A nanobody against a Salinarchaeum halobacterial output domain

A methionine on a helix is the landmark of this site, with an aspartate-bearing loop on one side and a β-strand nearby. The target is a halobacterial output domain-containing protein from Salinarchaeum, and the binder is a nanobody. Every structure and binding verdict here comes from computation rather than experiment.

Target sequence: MGDNGATPASVRVVRSLADAQGMDPSELTFRLGDVIDTDALDAMAAHDGNGWELSFEVEDHEVRVVPGEPIVVDGTEYH

Starting nanobody: QVQLQESGGGLVQPGGSLRLSCAASGTTSSNNARGWYRQAPGKERELVASILSPRVIAYAESVEGRFTISRDNVKNTLYLQMNSLKPEDTAMYYCRDIKSDSWGQGTQVTVSS

The two are predicted to dock like this:
């Protein structure tokens, strides 16, 4: 269980991208904050309910964020 | 301190279009994430659309394909083009600078025959 319910969406995205590539997060060579406003993503995921979604590309991976659902990378859910 | 001023609301028939504007001033960056929210009487405020970066935009499922969010960084102005309006879109529409949690006073959109 840990802190999954309290884990910011941006952190969950980084973990999901690492898992999709078979890496530890420390091995990633990109910064999510160079692609999107991570503070805004985290605020929206924490406070703006459901019924919205966004998709974006990081390092040739397609990331999809839907509040209340697992992060999707290249069509695969990561928990 | 961020100040936001919405405009462009009004009364329109179903199927019509409106364009909302939100001018931002004060201590904010034109790169900050911004969004449009709406609140109908008796309902909770909900996200309509937001720009998190030039290429990363979120939409509510209920408006996707009908509404387009955009911004002009030179004028520091956020826009919402609303097409194919439905009575369900009737609400007070608010502009928000997401990082600073700053809100405008809202502009009313009413879709009624």
């Amino acid at each position: 269980m840990g802190d999954n319910g309290a884990t910011p969406a941006s952190v969950r995205v980084v973990r999901s991208l690492a898992d999709a590539q078979g890496m530890d997060p420390s091995e990633l060579t990109f910064r999510l904050g160079d692609v999107i406003d991570t503070d805004a993503l985290d605020a929206m995921a924490a406070h703006d309910g459901n019924g919205w979604e966004l998709s974006f590309e990081v390092e040739d991976h397609e990331v999809r964020v839907v509040p209340g659902e697992p992060i999707v990378v290249d069509g695969t859910e990561y928990h | 301190q961020v100040q936001l001023q919405e405009s462009g609301g009004g009364l329109v028939q179903p199927g019509g279009s409106l364009r909302l504007s939100c001018a931002a001033s004060g201590t904010t960056s034109s790169n900050n994430a911004r969004g449009w929210y709406r609140q109908a009487p008796g309902k909770e405020r909900e996200l309509v659309a937001s720009i998190l970066s030039p290429r990363v935009i979120a939409y509510a499922e209920s408006v996707e394909g009908r509404f387009t969010i955009s911004r002009d960084n030179v004028k520091n102005t956020l826009y919402l083009q609303m097409n194919s309006l439905k009575p369900e879109d009737t609400a007070m529409y608010y502009c928000r600078d997401i990082k600073s949690d700053s809100w405008g006073q809202g502009t009313q959109v009413t879709v009624s025959s």

Numbering is sequential along each chain, not by an antibody scheme. The binder's CDR2 lies between the target's strand and the helix carrying that methionine, Met44. Each candidate is compared with the parent sequence, the best design up to that point.

Under A33E, predicted affinity drops sharply. The binder's Ala33, in CDR1, rests against target Asp37, and the glutamate variant yields no reliable bound model. Repulsion between neighboring carboxylates is a likely cause.

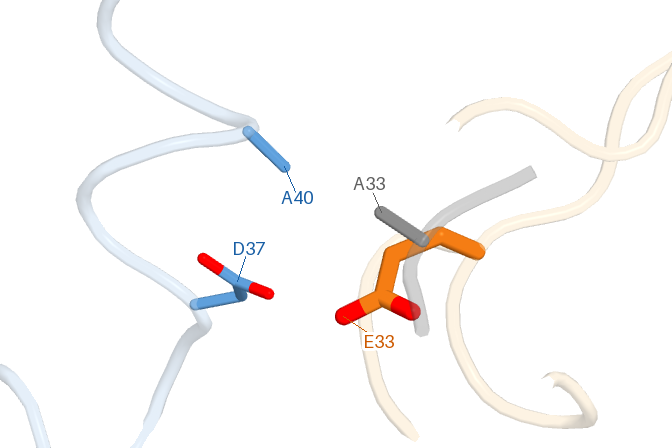
A33E beside target Asp37 and Ala40, with the old side chain gray, the new one orange and target residues blue. Here and below, any dashes link polar atoms that lie close in one sampled model; the text counts only contacts that most of the models share.

Carrying S100R, the binder is expected to attach about as firmly as before. Neither serine nor arginine at this CDR3 position keeps hold of the target, so the added charge appears to find no partner.

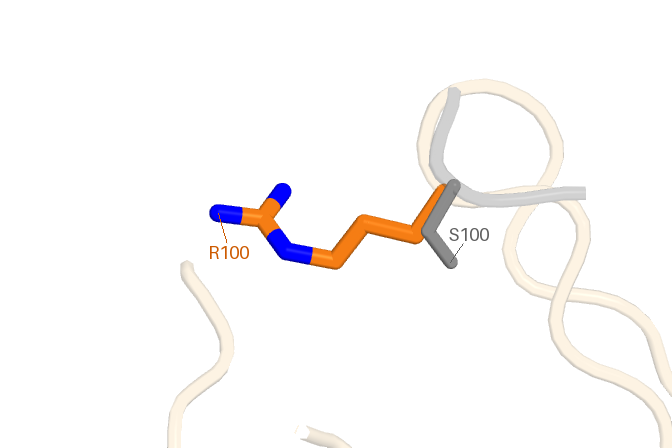
S100R, with no target residue near enough to draw.

The I98D mutant has greatly diminished predicted binding. The binder's Ile98, in CDR3, covers target Ala40 and Met44; with aspartate, the complex cannot be modelled confidently. A charge is probably costly against this nonpolar helix face.

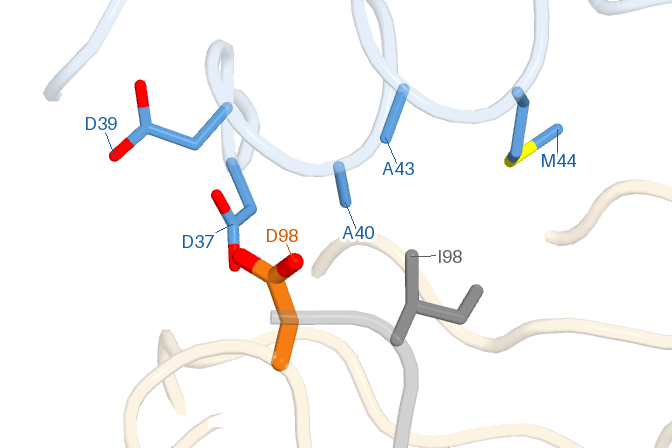
I98D with target Asp37, Asp39, Ala40, Ala43 and Met44.

For the D101N variant, the modelled interface binds much the same. This CDR3 position makes no lasting target contact with either residue, so removing its charge seems to matter little.

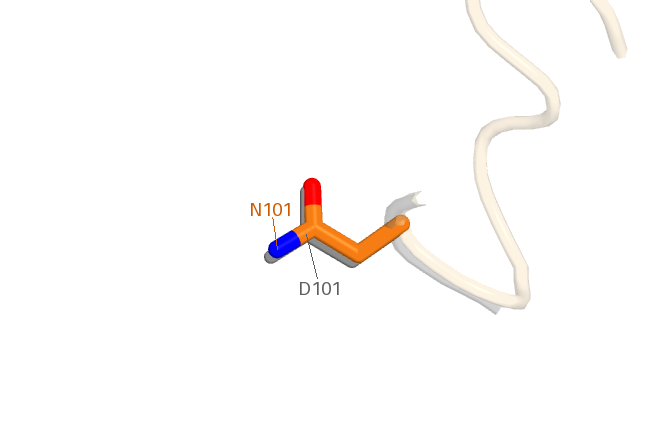
D101N, with no target residue within drawing range.

L52S+Y59N, placed in the parent sequence, shifts predicted binding far downward. The binder's Leu52 nestles among target Ala40, Leu41, Met44 and Leu54 and makes a backbone hydrogen bond with Asp37, while its Tyr59 pairs backbones with target Glu53. No dependable complex emerges. Serine would leave the hydrophobic pocket underfilled, though either CDR2 mutation could be responsible.

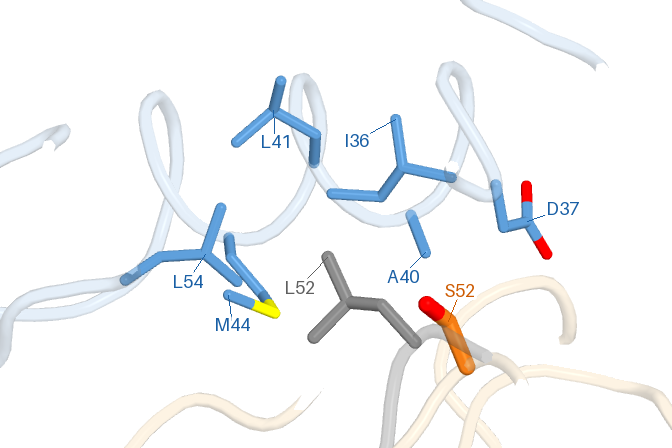
L52S amid target Ile36, Asp37, Ala40, Leu41, Met44 and Leu54.

For S50P, the computed verdict is unfavorable. Proline touches target Met44 as serine does, but the binder's Tyr59 loses its backbone bond to target Glu53. Proline may distort the start of CDR2 enough to disturb that pairing.

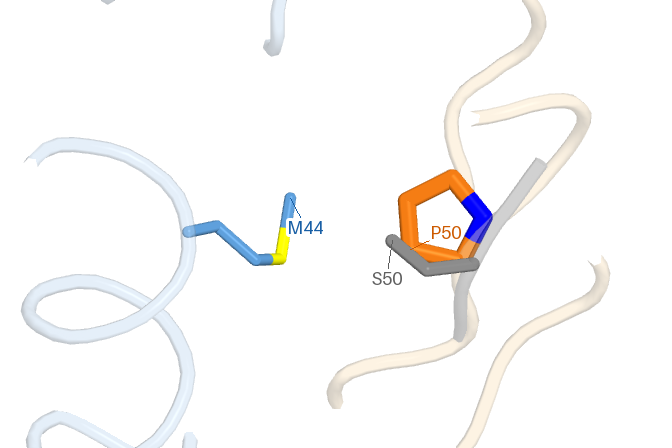
S50P next to target Met44.

Under I57F, predicted affinity rises. The binder's Ile57 only grazes target Leu54, and phenylalanine brushes Glu53, Leu54 and Ser55, while binder Leu52 slips off target Ala40. Such light contacts do not explain the gain. I57F joins the parent sequence.

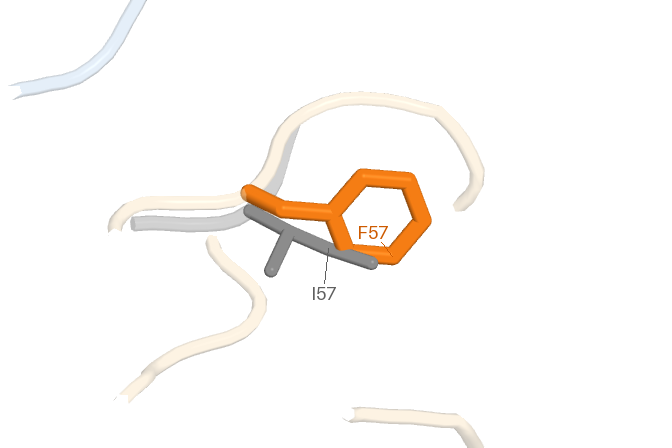
I57F, with no target residue close enough to show.

Carrying L52F+I98L, the binder is expected to attach far less firmly. Leucine at 98 keeps isoleucine's contacts with target Ala40 and Met44. Phenylalanine at 52 reaches more of the pocket, adding target Ile36 and Ala40, but loses the backbone bond to Asp37. The ring may be too bulky to let the loop settle, although it is not tested alone.

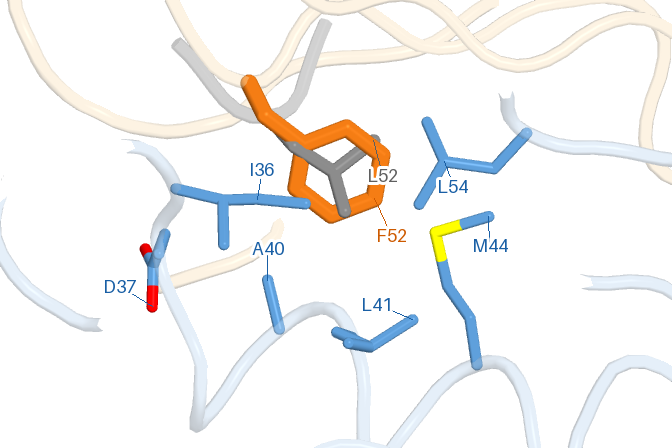
L52F among target Ile36, Asp37, Ala40, Leu41, Met44 and Leu54.

In the S53L+Y59K mutant, predicted binding is severely diminished. The binder's Ser53 hydrogen-bonds to the backbone of target Val35, and its Tyr59 pairs with the target strand; the mutant has no trustworthy docked model. Leucine may crowd the target near Val35, but lysine's share of the loss is unknown.

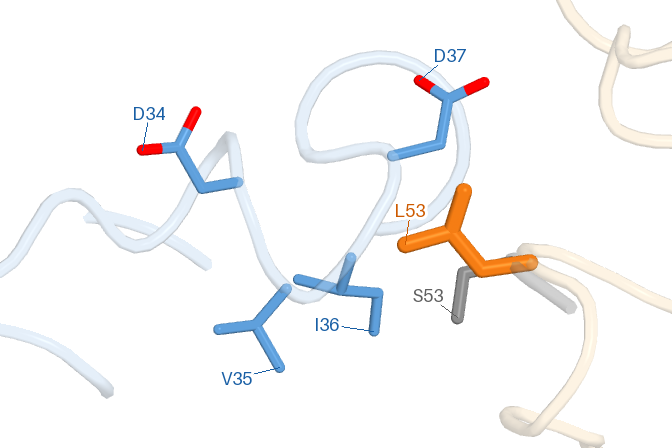
S53L near target Asp34, Val35, Ile36 and Asp37.

For the V56A variant, the modelled interface binds far better. Valine touches target Ile36 and Phe56, whereas alanine here touches only Phe56. Yet binder Phe57 gains a backbone hydrogen bond with target Ser55, binder Leu52 regains target Ala40, and binder Ser53 meets target Ile36. The smaller side chain probably lets CDR2 sit closer, extending the strand pairing. V56A is carried forward.

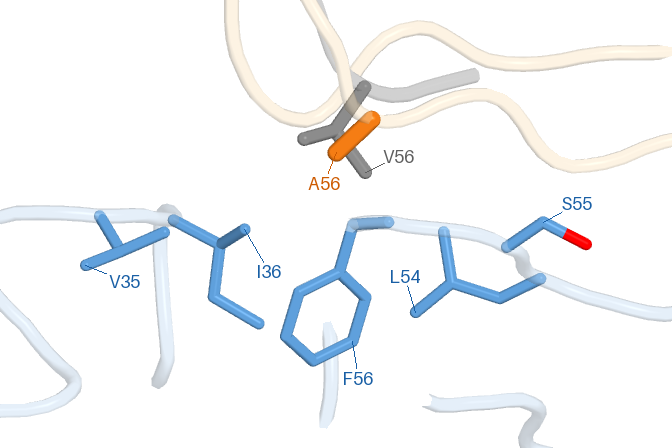
V56A with target Val35, Ile36, Leu54, Ser55 and Phe56.

R55N leaves predicted binding about where it was. The binder's Arg55, in CDR2, skims target Ser55 and Phe56, and asparagine skims these and Glu57. The position seems too peripheral for the exchange to matter.

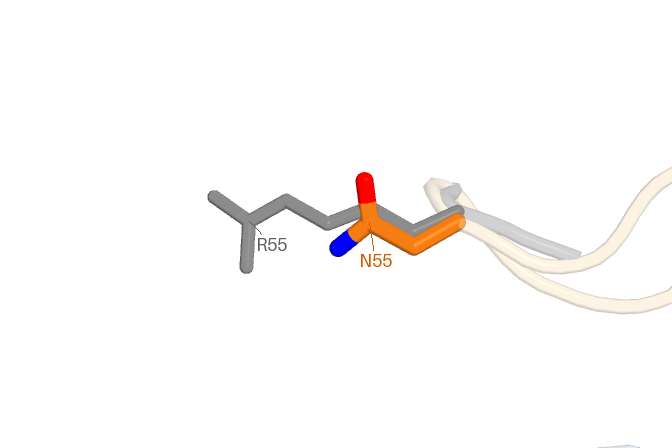
R55N, with no target residue near enough to appear.

For S50L+F57Y, the computed verdict is strongly unfavorable. Tyrosine keeps the backbone bond to target Ser55, and leucine still touches target Met44, but binder Ile98 loses that methionine. Leucine may be crowding its neighbor out, though the two mutations cannot be separated.

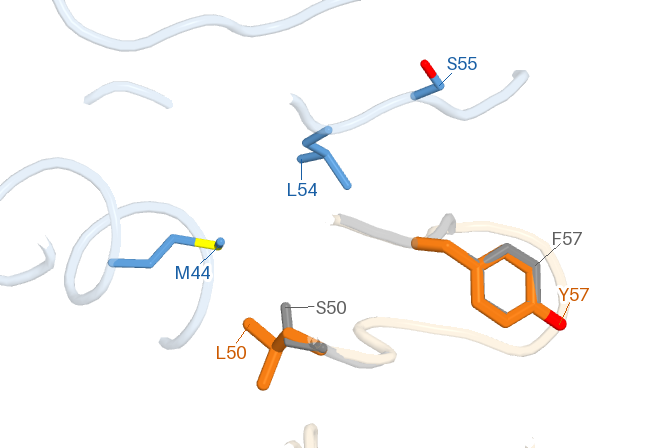
S50L+F57Y with target Met44, Leu54 and Ser55.

Under S53G+I98L, predicted affinity moves upward. Glycine gives up serine's hydrogen bond to target Val35 and its contact with Ile36, merely grazing Val35. Leucine covers target Ala40 and Met44 as isoleucine does. A more flexible turn or a better fit on the helix could be responsible, but the contacts do not tell us. Both mutations enter the parent sequence.

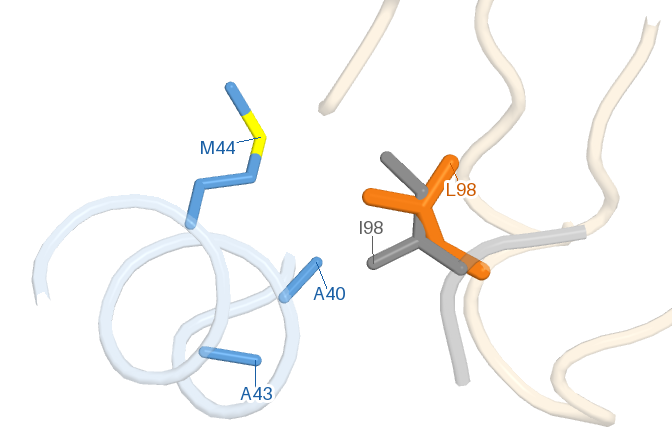
I98L against target Ala40, Ala43 and Met44.

Carrying A56L+Y59L, the binder should attach much less firmly, according to the prediction. In the parent, Ala56 fits against target Ile36 and Phe56, and Tyr59 pairs with target Glu53; the variant cannot be placed with confidence. Crowding at 56 would agree with alanine outperforming valine, but losing the tyrosine may also count.

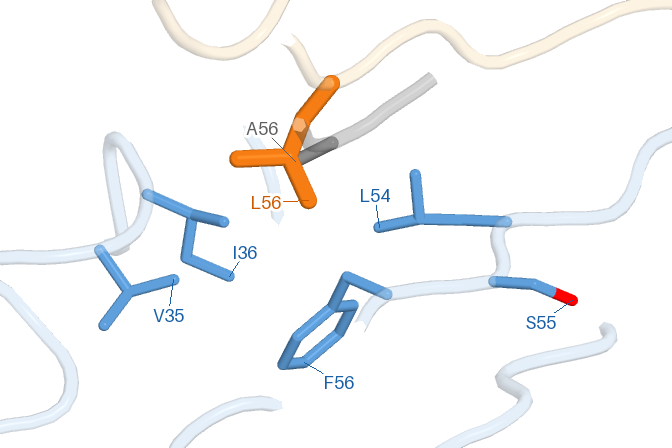
A56L with target Val35, Ile36, Leu54, Ser55 and Phe56.

In the A33T mutant, predicted binding is roughly preserved. Threonine keeps alanine's contact with target Asp37, adds a hydrogen bond to it, and reaches Ala40. Binder Leu47 gains target Met44, while binder Leu98 loses target Ala40, so the changes may offset one another. The parent keeps alanine.

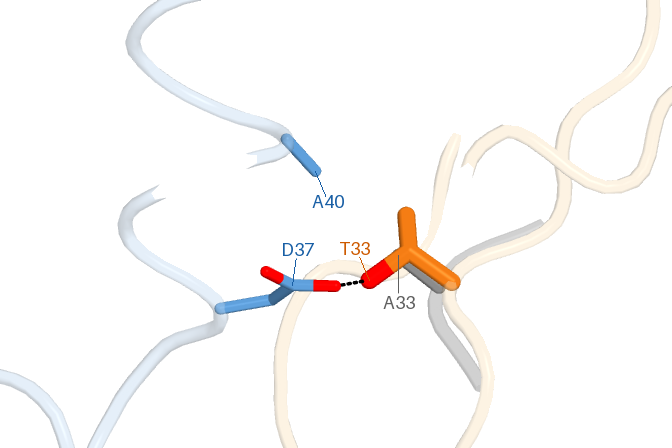
A33T beside target Asp37 and Ala40.

For the F57L variant, the modelled interface binds about equally well. Leucine retains phenylalanine's backbone bond to target Ser55, suggesting that an aromatic ring is not needed here. The parent is unchanged.

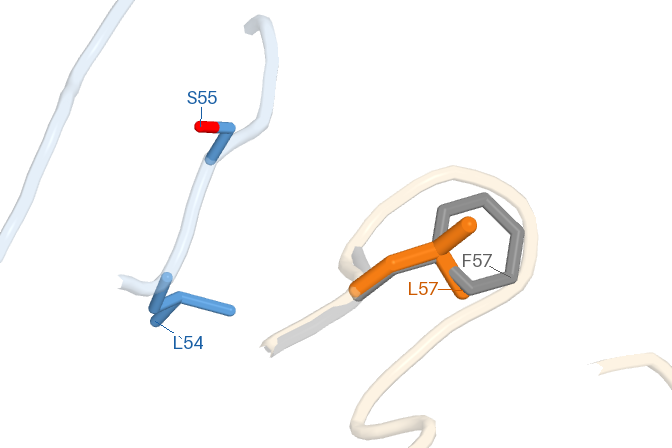
F57L alongside target Leu54 and Ser55.

S50D+L52Y shifts predicted binding steeply downward. The parent's Ser50 touches target Met44 and its Leu52 fills the adjoining pocket, but the variant gives no credible complex. A charge beside the methionine and a large ring in the pocket are both plausible causes.

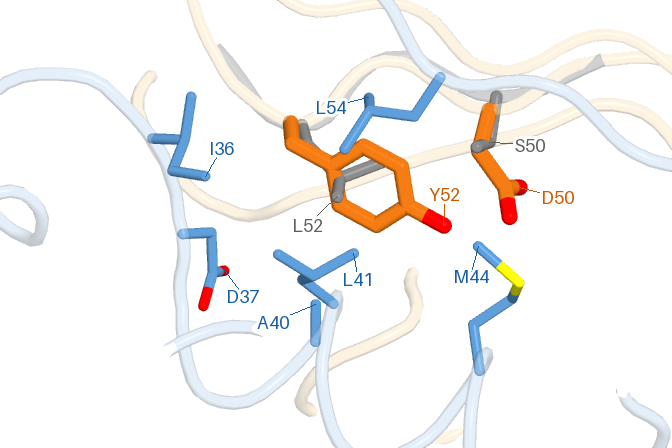
S50D+L52Y with target Ile36, Asp37, Ala40, Leu41, Met44 and Leu54.

For L52Q, the computed verdict is unfavorable. Glutamine keeps the backbone bond to target Asp37 and the contact with Leu54, and adds a hydrogen bond to the backbone of Leu41. However, it gives up leucine's packing against target Ala40, Leu41 and Met44, and the polar bond apparently cannot repay that loss.

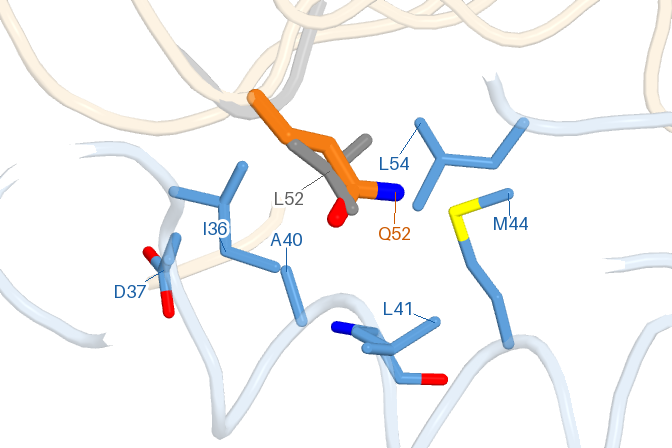
L52Q amid target Ile36, Asp37, Ala40, Leu41, Met44 and Leu54.

Under A33L+G53S, predicted affinity falls. Leucine touches target Asp37 as alanine does, and serine restores the hydrogen bond to target Val35. Binder Leu52 gains target Ile36 but loses its backbone bond to Asp37, binder Ser50 leaves target Met44, and a salt bridge the parent makes from Arg55 to target Glu57 disappears. CDR2 seems to shift, and either mutation could be the cause.

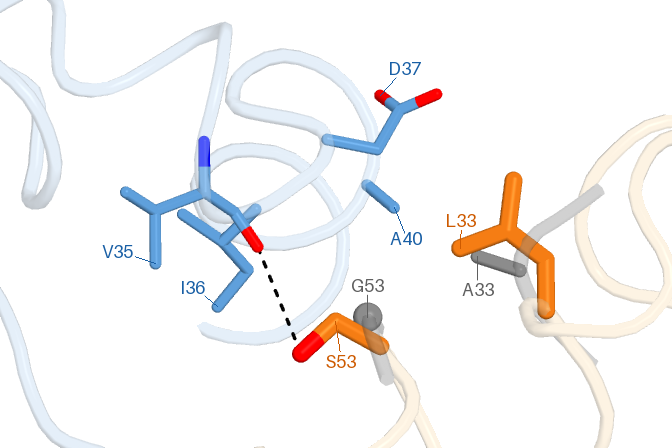
A33L+G53S with target Val35, Ile36, Asp37 and Ala40.

The best design overall carries S53G+V56A+I57F+I98L. It is predicted to bind far better than the starting nanobody, with a confidently modelled interface.

Final sequence: QVQLQESGGGLVQPGGSLRLSCAASGTTSSNNARGWYRQAPGKERELVASILGPRAFAYAESVEGRFTISRDNVKNTLYLQMNSLKPEDTAMYYCRDLKSDSWGQGTQVTVSS

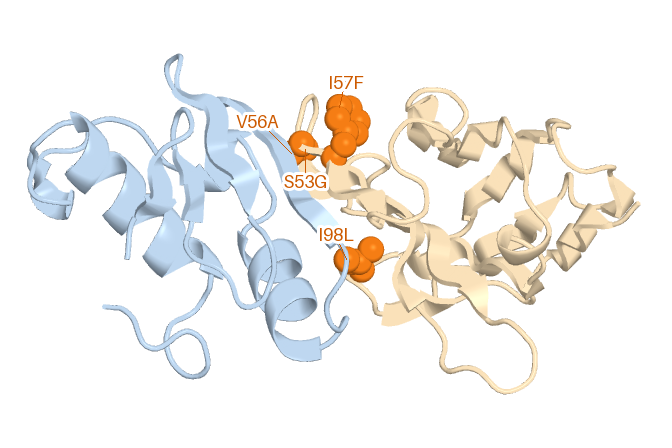
The whole final complex, with the target pale blue, the binder pale orange and side chains that differ from the start as orange spheres.

For this target, the predictions favor a CDR2 that fills the hydrophobic pocket and lies close along the strand. Binder position 52 does best with leucine, set among target Ala40, Leu41, Met44 and Leu54. Position 56 favors a small side chain, with alanine giving the largest predicted gain, and 57 takes phenylalanine or leucine. The backbones of binder residues 57, 59 and 61 then pair with target Ser55, Glu53 and Gly51. Position 98 favors an aliphatic side chain over the helix, with leucine there and glycine at 53 supported as a pair. Position 50 does best as serine, and 33 as alanine or threonine. Binder Tyr37 and Arg96, never varied, hold target Asp48 by a hydrogen bond and a salt bridge.

The predictions argue against acidic residues at binder positions 33 and 98, proline at 50 and glutamine at 52. Bulkier residues at 50, 52, 53 and 56, and replacements for Tyr59, also look risky, though that evidence comes from paired mutations. The substitutions tried at 55, 100 and 101 make little predicted difference.